Mutating a minibinder against ribosomal protein bL28

The target was large ribosomal subunit protein bL28 from Rickettsia akari.

Target sequence: MSRKCELTGVGVLYGNNVSHSQRKTRRRFEPNLRSVKFTSDITAGKYRLSVNARCISSVEKAGGFDAYILQADDNVLSSNARAIKKKIIQTKTAKSL

Starting binder: SGSSDDEARAIMIENLREMIADNQEQLAELKAEGGDSPEQQAEIADIEENIAILRDILARYLA

Here is the predicted structure of the unmutated complex.
Amino acid sequence: MSRKCELTGVGVLYGNNVSHSQRKTRRRFEPNLRSVKFTSDITAGKYRLSVNARCISSVEKAGGFDAYILQADDNVLSSNARAIKKKIIQTKTAKSL
Amino acid sequence: SGSSDDEARAIMIENLREMIADNQEQLAELKAEGGDSPEQQAEIADIEENIAILRDILARYLA
Repeated sequence: MSRKCELTGVGVLYGNNVSHSQRKTRRRFEPNLRSVKFTSDITAGKYRLSVNARCISSVEKAGGFDAYILQADDNVLSSNARAIKKKIIQTKTAKSL
Repeated sequence: SGSSDDEARAIMIENLREMIADNQEQLAELKAEGGDSPEQQAEIADIEENIAILRDILARYLA
């Protein structure tokens, strides 16, 4: 199963994993992904996403999970992440009424 | 809501600890392979950077 960071889209990068096909030390799962539970303040829900360390840093710099995902490009989000983003937007809109 | 904020903080602390442990395990595996190729050195450096980033974030959550 192909692995990508669900929030940044980083996964099968073309560093040197295909340049020589020489050994397993290239680690085919280059981003070192981990299933991480994020808490949304807007929906009060918990959401599990496969992400890397740089993503966690980016989420913190954006001011939290909600802030990050709302500004994220839909093109880089996984389908799971896009569904979560939609829930956050819908909840935010409903609370503003 | 202090209890909601406390729960969210605890979840992130757990996330950070799990990610650090995973990166440390991968680093140990990579170093045990014993190579010095530029590719292996770059991978080691990337994992070490991940750990440093995660530890800095964790320290802020624990403070």

All structures, and all judgments of whether a mutation helped, hurt or left binding alone, were computed rather than measured.

With E14D and E39D, predicted binding was about that of the starting design, which remained the current lead. Binder position 14 made no lasting contact either way, while position 39 went from grazing target N16 to hydrogen bonding with target Q22. Among other shifts, binder E33 gained a salt bridge to target R23 and binder E7 lost one to target K46, so gains and losses may have cancelled.

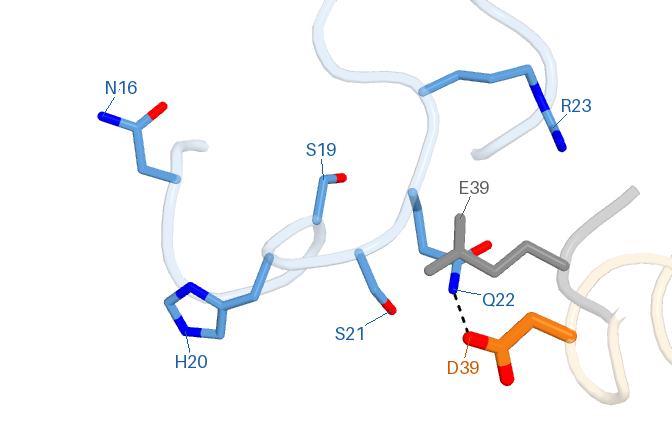
E39D near target N16 and Q22, with the old side chain gray, the new one orange and target residues blue. Throughout, dashed lines are the polar contacts of just the one model drawn; some don't hold up in repeat predictions, and the text doesn't count them.

The candidate carrying M19V, N23Y and Y61D was predicted to bind more weakly than the current lead. M19, on the binder's first helix, had rested against target R34, V36, N52 and I56, while N23 and Y61 only brushed target N32 and E60. The mutant could not be placed reliably. Valine may be too short to replace methionine here, though the other mutations could share the blame.

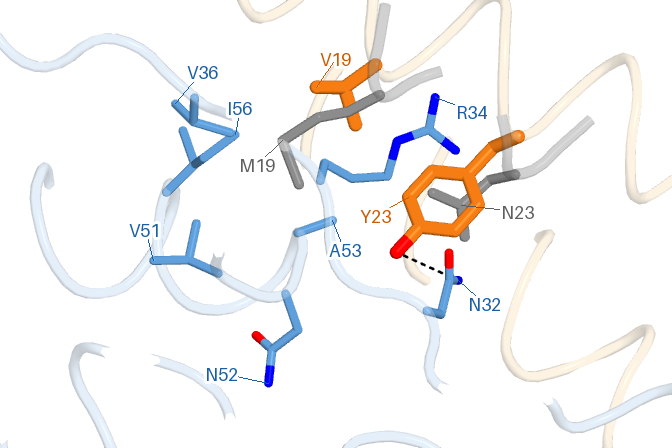
M19V and N23Y with target N32, R34, V36 and I56.

After N15S, D22S and E39Y, the binder was expected to hold on more loosely than the current lead. Binder N15 had lain against target V36 and hydrogen bonded to the backbone of K37, and binder D22 had leaned on target R34. Serine might fall short of these partners, but the new geometry, including that of Y39, was uncertain.

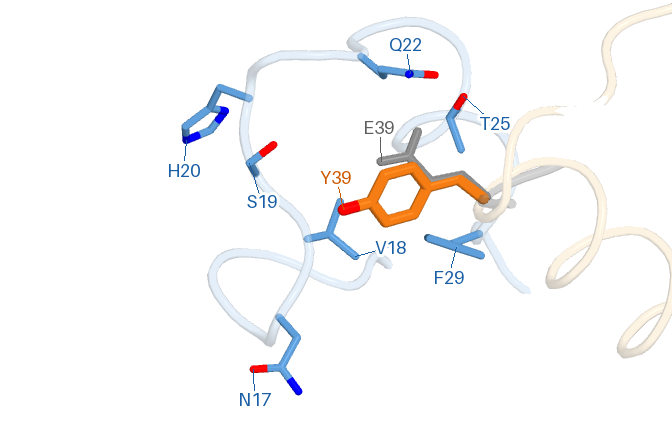
E39Y with target H20, Q22 and F29.

Modelling L30V with E33Q suggested poorer binding. Binder L30 had no regular partner, whereas E33 had formed a salt bridge with target R27, which neutral glutamine cannot do. Without a dependable model of the complex, the cause stayed open.

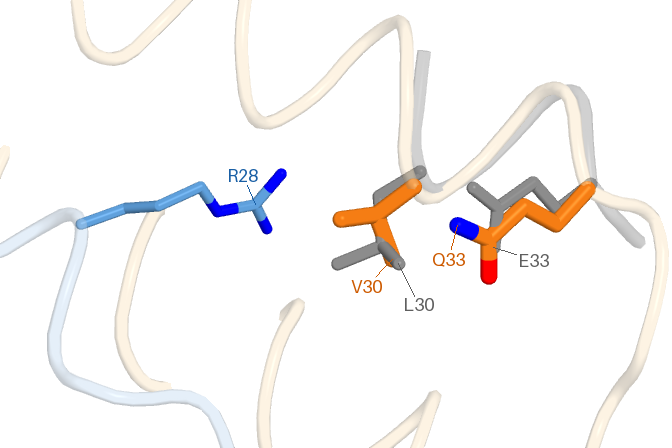
E33Q and L30V near target R28, with the old binder overlaid on the new pose.

L30I with D46E underperformed the current lead in the predictions. D46, on the binder's second helix, had paired with target R54. Glutamate keeps the charge but adds a methylene, so that pairing may be sensitive to length, although the mutant's placement was doubtful and position 30 had changed too.

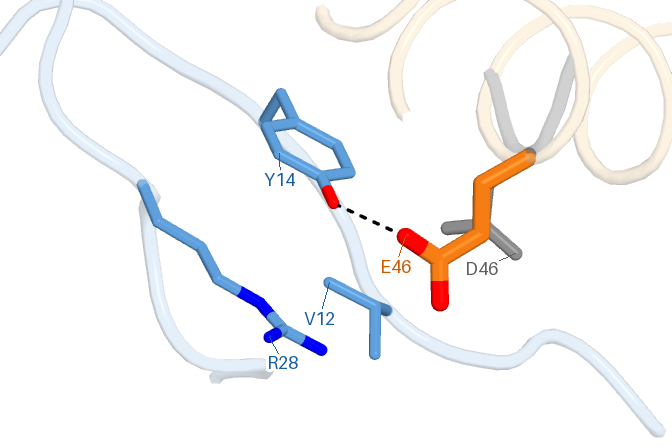
D46E with target V12, Y14 and R28, the old binder overlaid on the new pose.

Under G2P, E14D and E39D, the predicted interaction was favoured, and this candidate became the current lead. None of the three new residues touched the target consistently. Since the two aspartates alone had made little difference, G2P appeared to tip the balance. Proline can suit the start of a helix, but the contacts did not explain the gain.

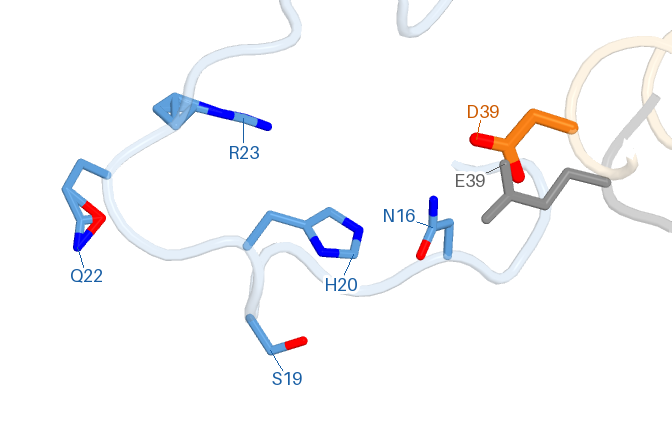
E39D with target N16, H20 and Q22.

Against the new lead, N23S with Y61N was predicted to bind far more weakly. In that lead, binder N23 hydrogen bonded to target N32, and binder Y61 both lay against and hydrogen bonded to target E60. Shortening both side chains plausibly broke these links, and no convincing binding mode emerged.

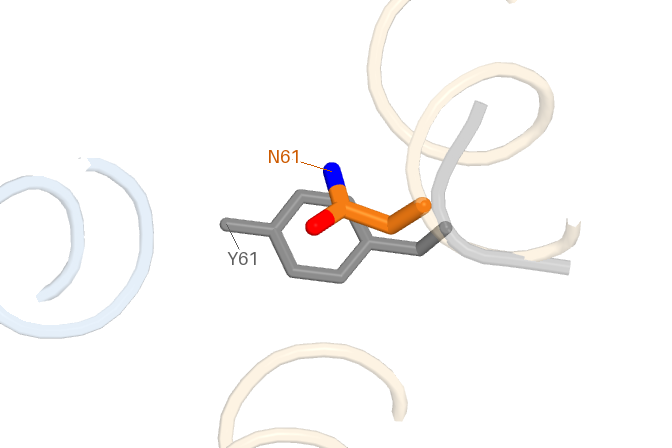
Y61N, with the old binder overlaid on the new pose and no target residue near enough to draw.

After E29D and L30I, the modelled grip was about as tight as the current lead's, and neither was kept. Both positions had been free of lasting contacts; now D29 grazed target R23 and I30 sat against target R23 and R28, while binder A8 lost target T39. Extra contacts near this target loop again brought no net benefit. The tolerance of L30I also cast suspicion on D46E in the earlier pair.

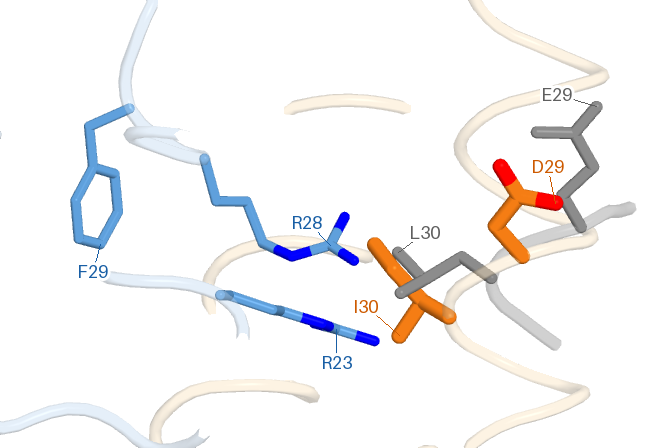
L30I and E29D with target R23, R28 and F29.

Calculations on Q26E with Y61K pointed to much poorer binding. Binder Q26 had hydrogen bonded to target N32, and Y61 had engaged target E60. Lysine could in principle pair with that glutamate, but it lacks tyrosine's broad ring. The complex was too uncertain to show which mutation mattered.

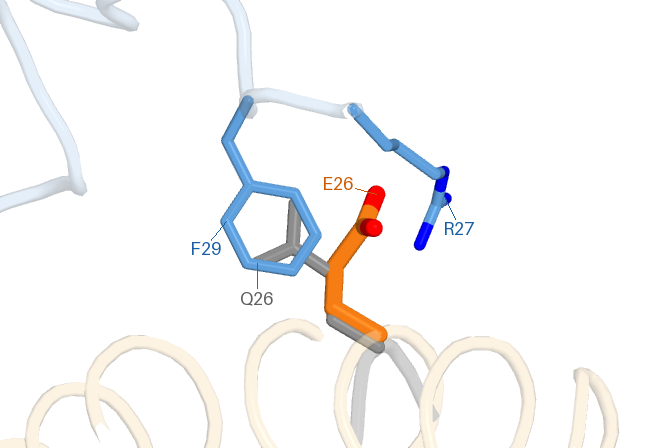
Q26E with target R27 and F29, the old binder overlaid on the new pose.

E18Y, N23Q and Y61N together fell far below the current lead in predicted binding. They removed the charge behind binder E18's salt bridge to target R34 and altered the residues hydrogen bonding to target N32 and E60, leaving no trustworthy arrangement. Every candidate replacing Y61 had fared badly, though always with other mutations present.

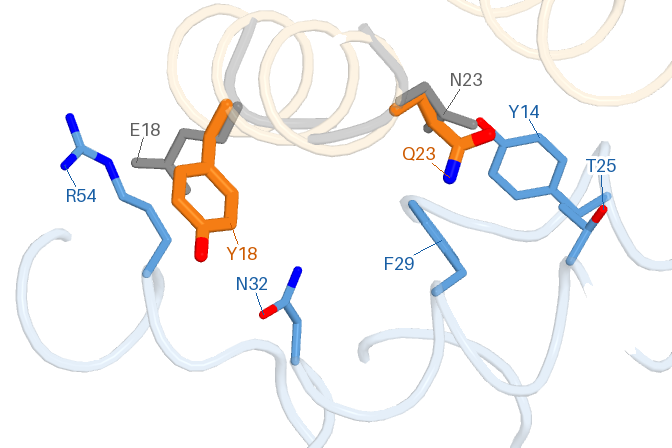
E18Y and N23Q with target F29, N32 and R54, the old binder overlaid on the new pose.

With E18G and E25R, the computed interaction was strongly favoured, and both passed into the current lead. Glycine gave up the salt bridge to target R34 and barely reached that residue, binder D22 also lost its contact there, and position 25 had no steady partner before or after. An unfavourable approach between binder D5 and target D41 disappeared, which may have helped, but the contacts did not account for so large a gain.

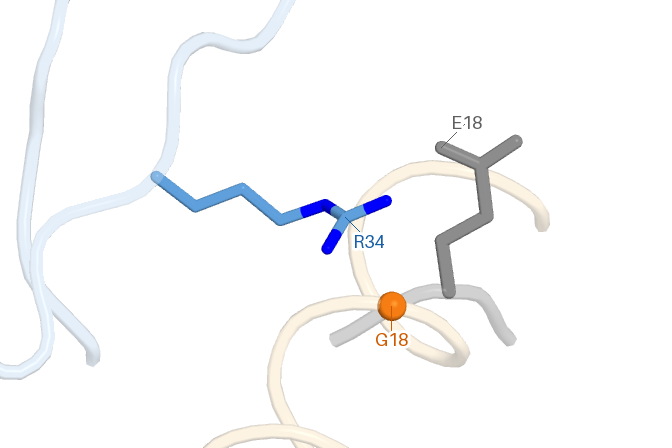
E18G beside target R34.

The candidate with E7D and A10D was predicted to bind about as well as the current lead and was not carried forward. The shorter D7 lost both the packing and the salt bridge that E7 had made with target K46, while position 10 stayed out of contact. That salt bridge therefore seemed dispensable.

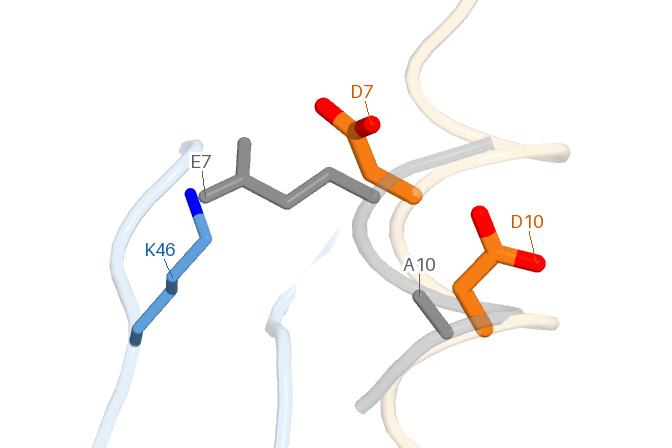
E7D and A10D with target K46.

After M19R and Q26Y, the binder was expected to hold the target more loosely than the current lead did. M19 had nestled among target R34, V36, V51, N52, A53 and I56, a largely nonpolar patch probably ill suited to a charge. The binder now sat differently, with R19 hydrogen bonding to target T8 and forming a salt bridge with target E30. Y26 lay against target P31, replacing glutamine's hydrogen bond to target N32. The new contacts apparently did not repay the loss of the old ones.

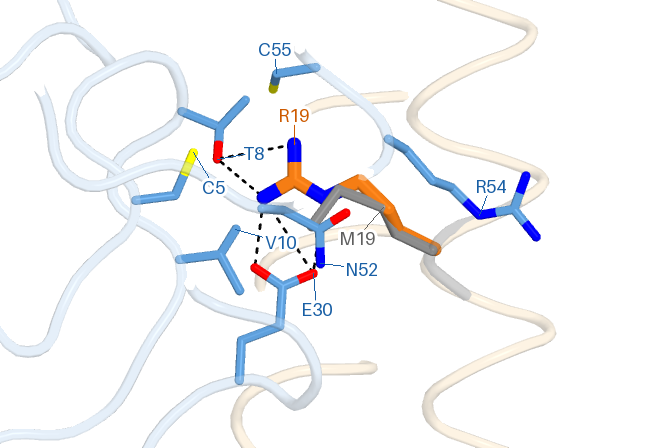
M19R with target T8, E30, N52 and R54, the old binder overlaid on the new pose.

Modelling I11E, G18D and M19Q suggested much poorer binding, with no well-defined complex. Binder I11 had packed against target K37 and K46, presumably along their hydrocarbon stems, and G18 had only skimmed target R34. Making both I11 and M19 polar probably cost nonpolar packing, which acids placed near basic target residues did not rescue.

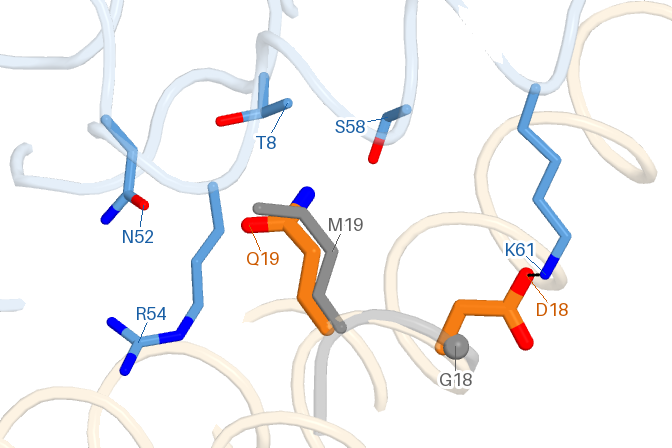
M19Q and G18D with target T8, N52 and R54, the old binder overlaid on the new pose.

A8Q with I11Y greatly underperformed the current lead in the predictions. Binder A8 had fitted against target T39, next to I11 on the two target lysines. Larger side chains may have crowded this stretch of the first helix, but the mutant's position was too uncertain to confirm it.

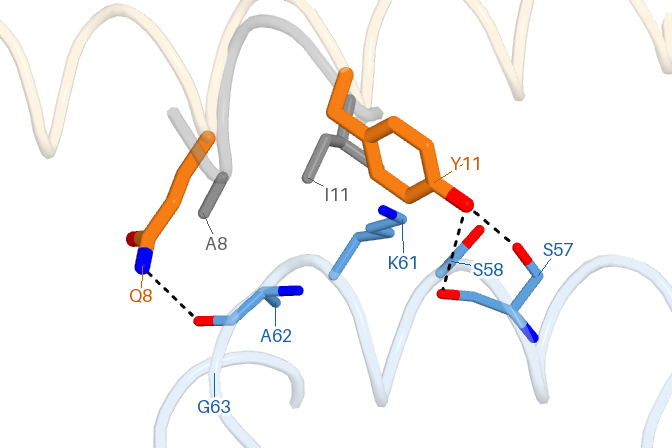
I11Y and A8Q with target S57, S58 and K61, the old binder overlaid on the new pose.

Under Q26R and E33Q, predicted binding was strongly favoured, and this candidate became the current lead. R26 only grazed target N32, where glutamine had made a hydrogen bond, and position 33 lost a faint contact with target R26. Elsewhere, binder D22 regained target R34 and binder D46 settled against target F29, so the benefit may have been indirect. E33Q had also appeared in a losing pair, and neither mutation could be credited alone.

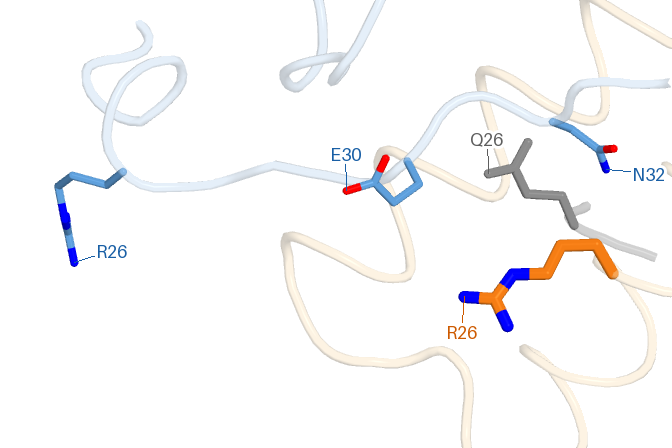
Q26R with target R26, E30 and N32.

That candidate was the best overall. It carried G2P, E14D, E18G, E25R, Q26R, E33Q and E39D, had a confidently modelled interface, and was predicted to bind far better than the start.

Final binder: SPSSDDEARAIMIDNLRGMIADNQRRLAELKAQGGDSPDQQAEIADIEENIAILRDILARYLA

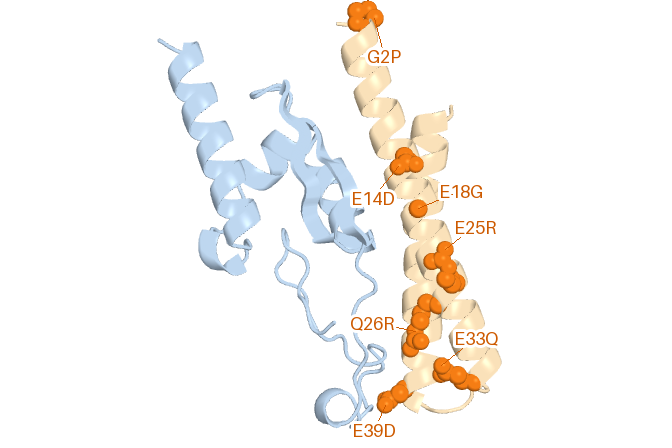
The final complex, with the target pale blue, the binder pale orange and side chains that differ from the start as orange spheres.

On the binder's first helix, the predictions favoured nonpolar side chains along the target's strands: I11 against K37 and K46, M12 against F38, and M19 reaching from V36 to A53 and I56. Polar residues completed this face, with binder N15 hydrogen bonding to the backbone of target K37, binder D22 and the G18 backbone holding target R34, and binder N23 meeting target N32. On the second helix, they favoured the acids D46 and E49 opposite target R54, with A42, E43 and D46 around target F29. Binder N50, L54 and I57 lay along the target helix, and binder Y61 offered a ring and a hydrogen bond to target E60.

The predictions disfavoured candidates that shortened M19 or made it polar, enlarged A8 and I11, put an acid at 11, trimmed N15 and D22, lengthened D46 or replaced Y61, although each of these changes came with others. Adding acids or contacts was no reliable route to improvement: both large predicted gains came from removing glutamates and adding an arginine on the first helix while leaving the central packing residues intact.